# Fitting a nanobody to a DUF4936 protein

The surface this nanobody covers is mostly β-strand, with aromatic side chains and a methionine lying among charged residues. It belongs to a DUF4936 domain-containing protein from Oxalobacteraceae.

Target: MSTNLYIYYKVAASRAQEFDHAAAAMQAELSLQHQVNTALKRSAEIKDEHHTWMEVYSSVPPDFVQVIDLAVAKHGLAALIDGPRHTEFFVNISSCA

Starting nanobody: EVKLVESGGGLVQPGGSLRLSCAASGFTFSKYHMAWYRQTPGKQRDLVADIFVPGFTEYGDSVKGRFTISRDNTKNTVYLQMNSLKPEDTAVYYCTASESGRPRTAEGNVSWGQGTQVTVSS

Predicted complex (target, then binder):
């Protein structure tokens, strides 16, 4: 069985480059330390001067949301994110084979 | 209440294309993640494609690059464009709706349609 996490939120378009650099550094550290697959996506359109971003984590160990939350704090991402982080937690049945 | 009606299935030759539609009613469509699953006889339901509320998409590995999920919030409809079809794509395809923010399994906290048969045969 594998578990995937999808976390999305809004970041001001004016801070997109700053956010991208910080988020990439955070995800590189998480991937190295925990052997999880990572991806980062951004909406093509801007709404209310914001992009929507989504972090993707595949094959995560138990309690990995807490690890991500600590990494978010370490890398200062909270200061760049406007509004809530929406976390979607999926167990992929076809990946259990 | 929640109602999902799939259409567009049928018989197609290998390499062909098919477009599935799913008409949704009974809930606030724009607030739900939508997905397509498929099932062959004797096997578990497999995720084919997901489309999240903000519009991001995810695909099962076996269909990535060949299938495209999309949604039209003005028509309360989700679509699956299937290109380069292979015999292994033969299955019943199900439209699903999931409320965002709830932990779920592939089948838990999910509303299901009745399904539409896709058959890829030479």
């Amino acid at each position: 069985m594998s578990t995937n996490l999808y976390i999305y939120y809004k970041v001001a378009a004016s801070r997109a480059q700053e956010f991208d650099h910080a988020a990439a550094a955070m995800q590189a550290e998480l991937s190295l330390q925990h052997q999880v697959n990572t991806a980062l996506k951004r909406s093509a359109e801007i709404k209310d001067e914001h992009h929507t971003w989504m972090e993707v984590y595949s094959s995560v160990p138990p309690d990995f949301v807490q690890v991500i939350d600590l990494a978010v704090a370490k890398h200062g991402l909270a200061a760049l994110i406007d509004g809530p982080r929406h976390t979607e937690f999926f167990v992929n049945i076809s990946s259990c084979a | 209440e929640v109602k999902l009606v799939e259409s567009g299935g049928g018989l197609v030759q290998p390499g062909g294309s098919l477009r599935l539609s799913c008409a949704a009613s009974g809930f606030t469509f724009s607030k739900y993640h939508m997905a397509w699953y498929r099932q062959t006889p004797g096997k578990q339901r497999d995720l084919v494609a997901d489309i999240f509320v903000p519009g991001f998409t995810e695909y099962g590995d076996s269909v990535k690059g060949r299938f495209t999920i999309s949604r039209d919030n003005t028509k309360n409809t989700v679509y699956l464009q299937m290109n380069s079809l292979k015999p292994e794509d033969t299955a019943v395809y199900y439209c699903t709706a999931s409320e965002s923010g709830r932990p779920r399994t592939a089948e838990g906290n999910v509303s299901w349609g009745q399904g539409t048969q896709v058959t890829v045969s030479s």

Every structure and outcome here is a computer prediction, with nothing measured. Numbering is sequential along each chain, not by an antibody scheme.

Initially, the binder's CDR1 meets target Y8 and E88, CDR2 covers the area around target Y6, K41 and M54, and CDR3 follows target E88 to I93. Each variant is made from the running best and compared with it, and all changes are in the binder.

## 1. F56->P

Q: What happens when F56->P puts proline into CDR2?

A: The modelled interaction gets much weaker. Phenylalanine lies against target K41, R42, S43, T52, W53 and M54, whereas the proline variant cannot be placed reliably. Proline probably covers too little of this broad patch, and may also distort the loop.

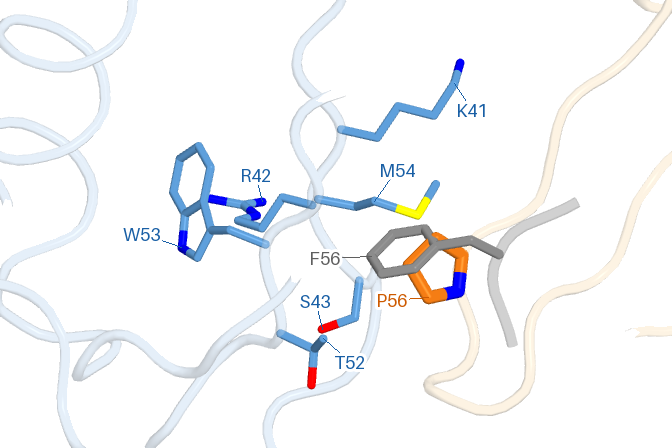
F56->P, with the old side chain gray, the new one orange, and target K41 to S43 and T52 to M54 blue. The close-ups each come from a single predicted structure, whose polar contacts are dashed; only those that persist from model to model count as bonds in the text.

## 2. E107->T

Q: Does removing a negative charge from CDR3 with E107->T matter?

A: It is predicted to boost binding, and the variant becomes the running best. Neither residue keeps a steady hold on the target, so the contacts do not explain the gain.

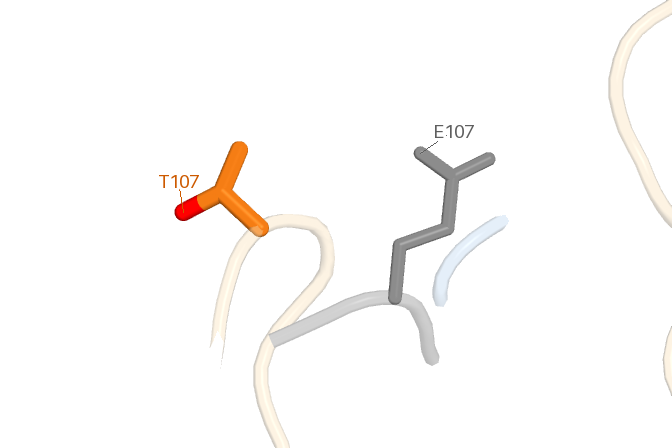
E107->T, with the old binder laid onto the new pose and no target residue close enough to draw.

## 3. R102->K

Q: How does R102->K, swapping one positive CDR3 residue for another, fare?

A: The modelled interaction gets stronger, and K102 is carried forward. Arginine and lysine both merely graze target E88, leaving the cause unclear.

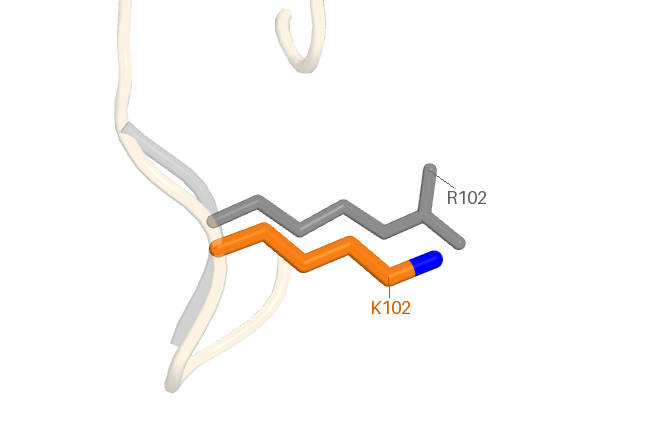
R102->K, with no target residue near enough to show.

## 4. T105->S

Q: What follows when T105->S takes a methyl group off CDR3?

A: The change is predicted to diminish binding and is dropped. Either residue only brushes target V91, but binder H33 loses its contact with target F90, so the cost may be indirect.

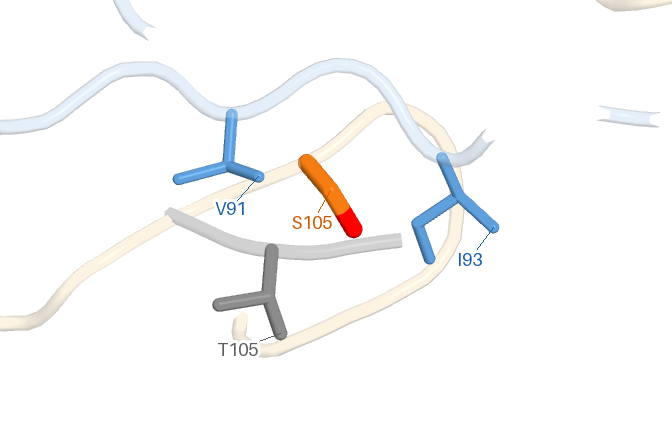
T105->S beside target V91 and I93.

## 5. P103->A/R104->L/A106->S

Q: What about altering three CDR3 positions with P103->A/R104->L/A106->S?

A: A far weaker modelled interaction results, with no dependable pose. Beforehand, binder R104 forms backbone-to-backbone hydrogen bonds with target F89 and V91 and rests on target F90, while P103 and A106 skim target F89 and I93, respectively. Losing R104 is a plausible cause, but this variant cannot isolate it.

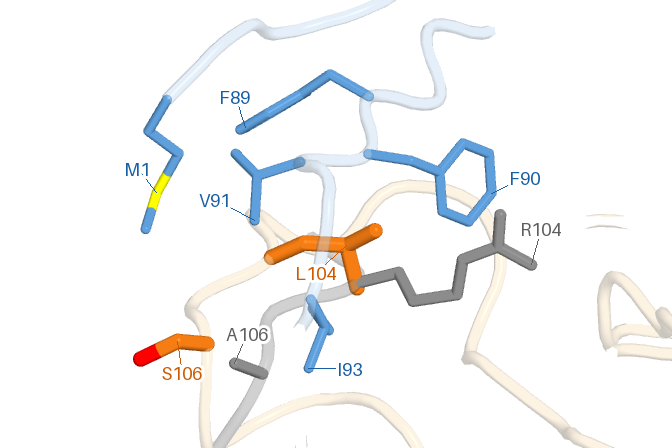
R104->L/A106->S with target M1, F89, F90, V91 and I93.

## 6. H33->K/P54->L/R104->I

Q: How does the binder respond to H33->K/P54->L/R104->I, one change in each CDR?

A: The set is predicted to diminish binding sharply. In the running best, H33 contacts target Y8, E88 and F90 and hydrogen-bonds to that glutamate, P54 sits against target Y8 and T52, and R104 pairs with the target strand. Replacing all three leaves no trustworthy pose, and the blame cannot be divided.

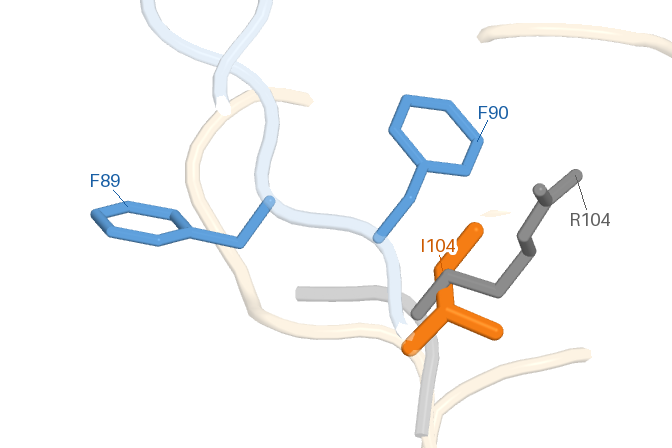
R104->I beside target F89 and F90.

## 7. P103->I/T105->S/V110->I

Q: Where does the CDR3 combination P103->I/T105->S/V110->I lead?

A: The modelled interaction strengthens, and all three changes join the running best. Glancing contacts become real packing for I103 on target F89 and S105 on target V91, while I110 just reaches target I93, which valine does not steadily touch.

Isoleucine's nonpolar bulk plausibly suits the aromatic ring of target F89, though no single change can take the credit. T105->S is unfavorable alone, so its companions may either outweigh it or alter its effect.

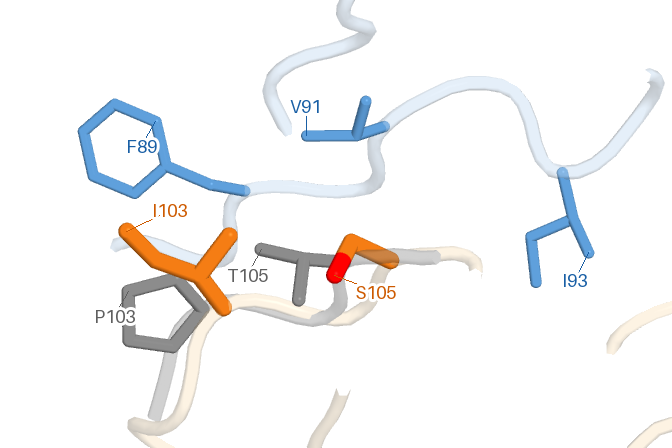
P103->I/T105->S with target F89, V91 and I93.

## 8. S98->T

Q: What does S98->T do by adding a methyl group near the start of CDR3?

A: It is predicted to boost binding and is kept. Neither residue has a lasting target contact, and binder S100 actually loses hydrogen bonds to target Y8 and E88. Branched threonine might adjust the loop's shape, but the contacts do not account for the gain.

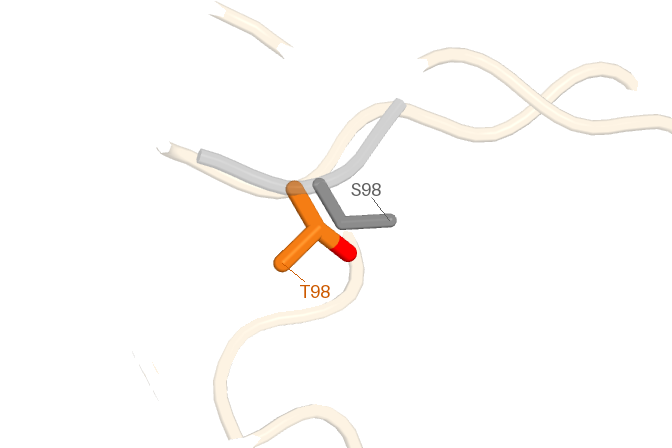
S98->T, with no target residue close enough to appear.

## 9. F52->V

Q: What is the effect of F52->V, a smaller hydrophobic residue in CDR2?

A: The modelled interaction becomes much weaker. Valine still meets target Y6, M54 and F90, just as phenylalanine does. Having the same neighbors need not mean the same fit, and valine probably fills the space between them less well.

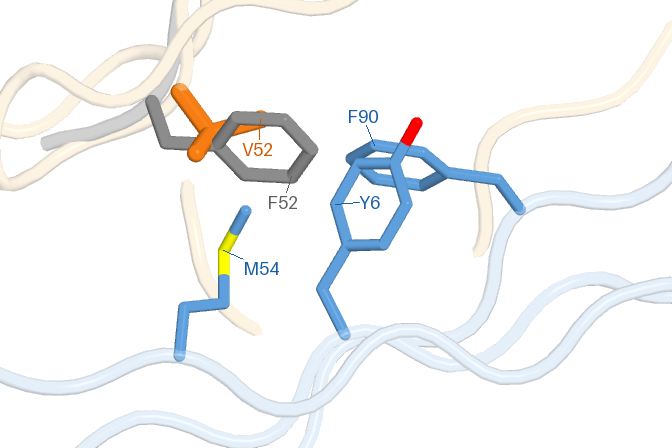
F52->V among target Y6, M54 and F90.

## 10. D50->F/F52->A/R104->I

Q: What if D50->F/F52->A/R104->I relocates a CDR2 ring and replaces a CDR3 arginine?

A: Predicted binding falls steeply, and no reliable pose emerges. The original residues all touch target F90, with F52 also meeting target Y6 and M54 and R104 bonding to the strand. Disturbing so much around one target ring may be the trouble, although the individual effects are inseparable.

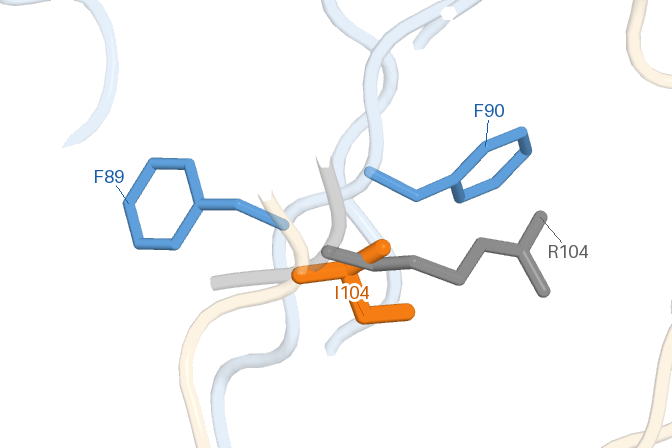
R104->I next to target F89 and F90.

## 11. P54->W

Q: How does a large aromatic residue fare in CDR2 with P54->W?

A: It is predicted to diminish binding greatly. Tryptophan keeps proline's contacts with target Y8 and T52 and adds target Y6, M54 and E88. However, binder H33 comes off target Y8, binder D50 off target F90, and binder T57 loses its backbone hydrogen bond to target K41. The extra bulk seems to displace its neighbors.

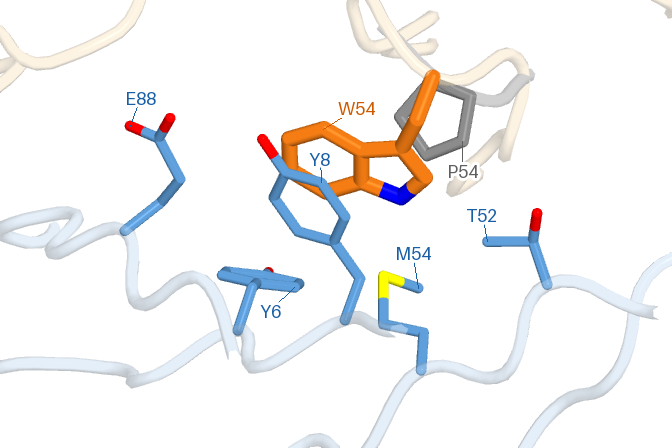
P54->W with target Y6, Y8, T52, M54 and E88.

## 12. D50->E

Q: Does lengthening an acidic CDR2 side chain through D50->E make a difference?

A: The modelled interaction gets weaker. Both residues lie against target F90, and the variant even gains hydrogen bonds from binder S100 to target Y8 and E88, plus contact between binder R104 and target I93. The contacts leave the loss unexplained, though the shorter aspartate may simply fit better.

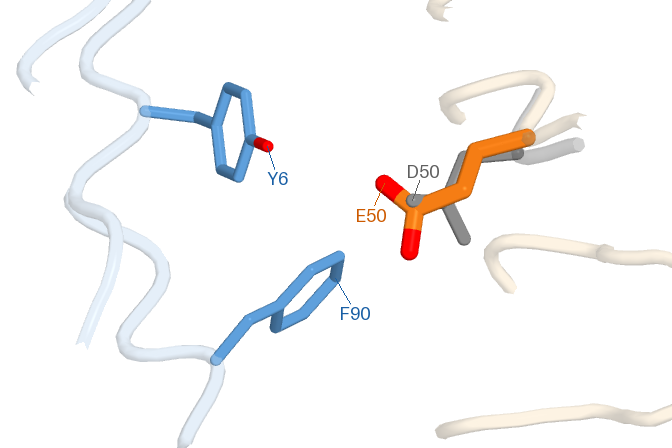
D50->E near target Y6 and F90.

## 13. R104->G

Q: What happens when R104->G removes a CDR3 side chain altogether?

A: This is predicted to diminish binding severely. Arginine's backbone bonds to target F89 and V91 and its packing against target F90 give way to an uncertain pose. Glycine offers no side chain to pack and may make the loop too flexible.

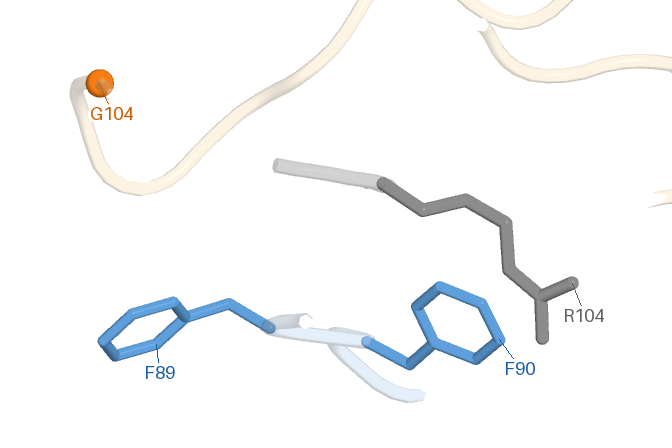
R104->G laid onto the earlier design's pose, with target F89 and F90.

## 14. S105->R

Q: And if S105->R adds a long, positive side chain to CDR3?

A: The modelled interaction weakens, so serine stays. Both residues rest against target V91, and binder S100 regains its hydrogen bonds to target Y8 and E88. Nothing in these contacts explains the decline.

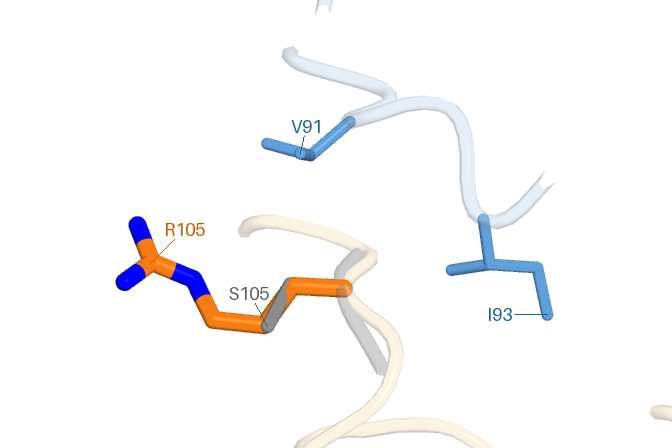
S105->R beside target V91 and I93.

## 15. F52->W

Q: What comes of enlarging a CDR2 ring with F52->W?

A: A large drop in binding is predicted. Tryptophan retains target Y6 and F90 but trades target M54 for E88, while binder H33 and D50 both lose contact with target F90. Considered alongside valine, this suggests a space closely matched to phenylalanine.

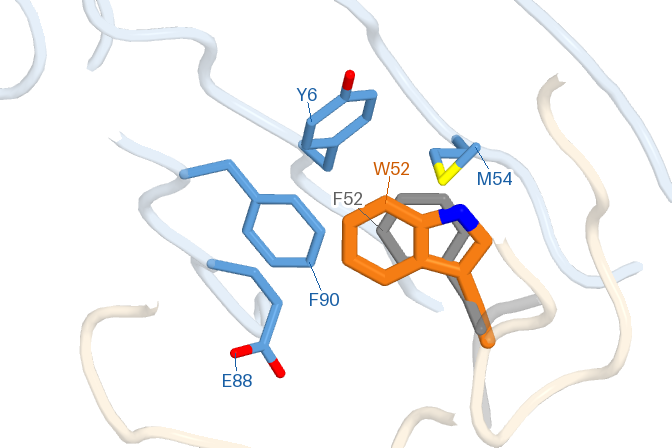
F52->W among target Y6, M54, E88 and F90.

## 16. F52->Y

Q: How about F52->Y, which adds a hydroxyl to the same ring?

A: The modelled interaction gets far weaker, and the binder has no convincing placement. Where phenylalanine nestles among target Y6, M54 and F90, a hydroxyl may clash or be buried without a hydrogen-bond partner.

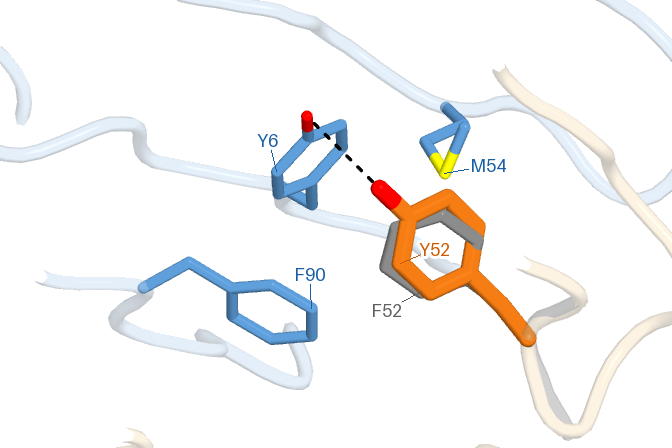
F52->Y with target Y6, M54 and F90.

## 17. P54->V

Q: What does P54->V do in CDR2?

A: Predicted binding is essentially unchanged, and the running best keeps proline. Valine touches the same target residues, Y8 and T52, and binder V53 picks up contact with target Y8. Given the tryptophan result, compact size seems more important here than proline's ring.

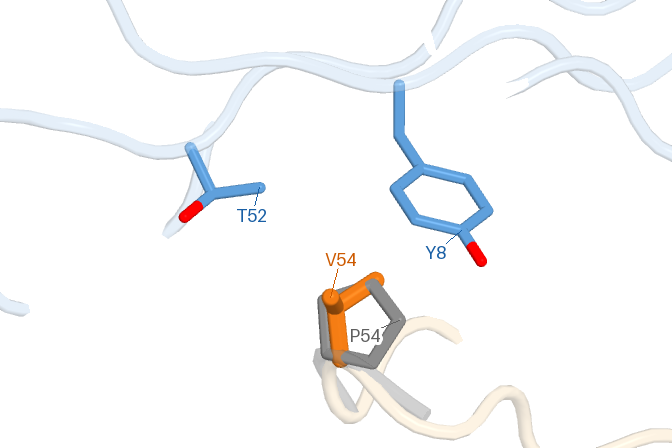
P54->V beside target Y8 and T52.

## 18. R104->P

Q: What results from constraining the CDR3 backbone with R104->P?

A: The change is predicted to diminish binding heavily, leaving no credible pose. Proline lacks a backbone NH, which could disrupt pairing with target F89 and V91. It also lacks the long side chain of arginine, which lies against target F90.

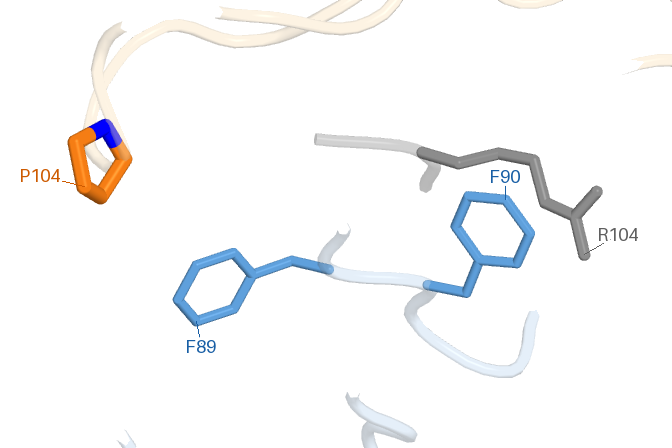
R104->P superposed on the earlier design's pose, with target F89 and F90.

## 19. R104->M

Q: How does R104->M, with a long but uncharged side chain, compare?

A: The modelled interaction is much weaker, and the pose is unresolved. In principle, methionine could preserve both the backbone bonds to target F89 and V91 and the packing against target F90. Together with glycine and proline, it suggests that arginine's charged, flat tip matters, though the contacts do not show how.

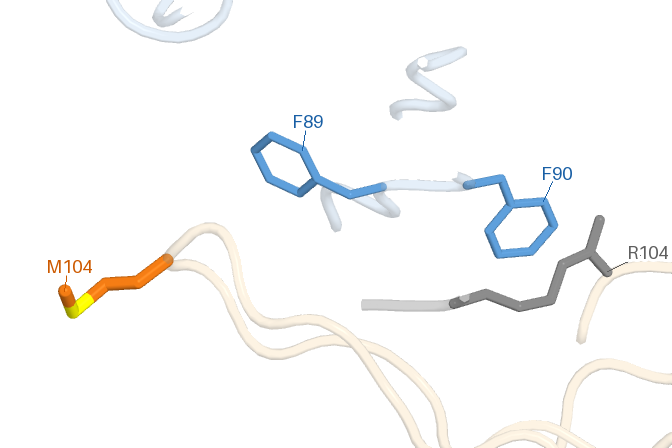
R104->M overlaid on the earlier design's pose, with target F89 and F90.

## The resulting design

The overall best is variant 8, carrying S98->T/R102->K/P103->I/T105->S/E107->T/V110->I. Its modelled interaction is far stronger than the starting design's, and its interface is predicted with confidence.

Final nanobody: EVKLVESGGGLVQPGGSLRLSCAASGFTFSKYHMAWYRQTPGKQRDLVADIFVPGFTEYGDSVKGRFTISRDNTKNTVYLQMNSLKPEDTAVYYCTATESGKIRSATGNISWGQGTQVTVSS

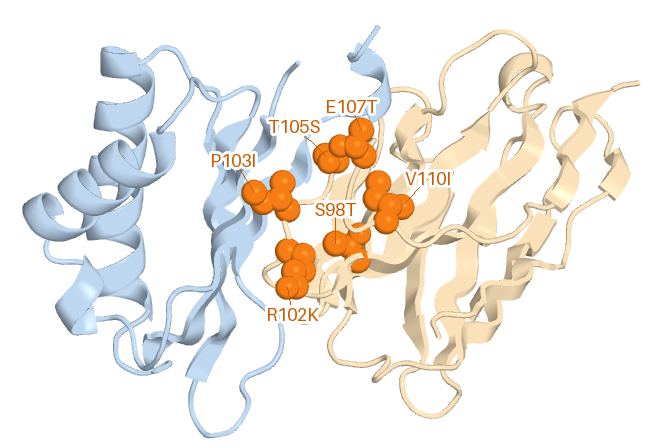
The whole final complex, with the target pale blue, the binder pale orange and side chains that differ from the start as orange spheres.

## What this target wants from a binder

The predictions favor close-fitting nonpolar residues in CDR2: phenylalanine at 52 among target Y6, M54 and F90, a compact proline or valine at 54, and the broad ring of F56, tested only against proline. Aspartate is preferred to glutamate at 50. The best design also retains binder H33's hydrogen bond to target E88, and holds target K41 through binder T57's backbone and a salt bridge from binder E58, although none of these residues is changed alone.

In CDR3, the predictions favor arginine at 104, with its backbone paired to target F89 and V91. Binder I103 and S105 pack alongside, while binder A106 and framework residues Y37 and W112 meet target I93. Every predicted gain comes from CDR3 changes that leave R104 in place, several at positions with little or no target contact.

The predictions argue against replacing binder R104, resizing F52 or giving it a hydroxyl, and putting tryptophan at 54, proline at 56 or arginine at 105. They also caution against chasing extra contacts, since several variants gain hydrogen bonds while their modelled interaction gets weaker.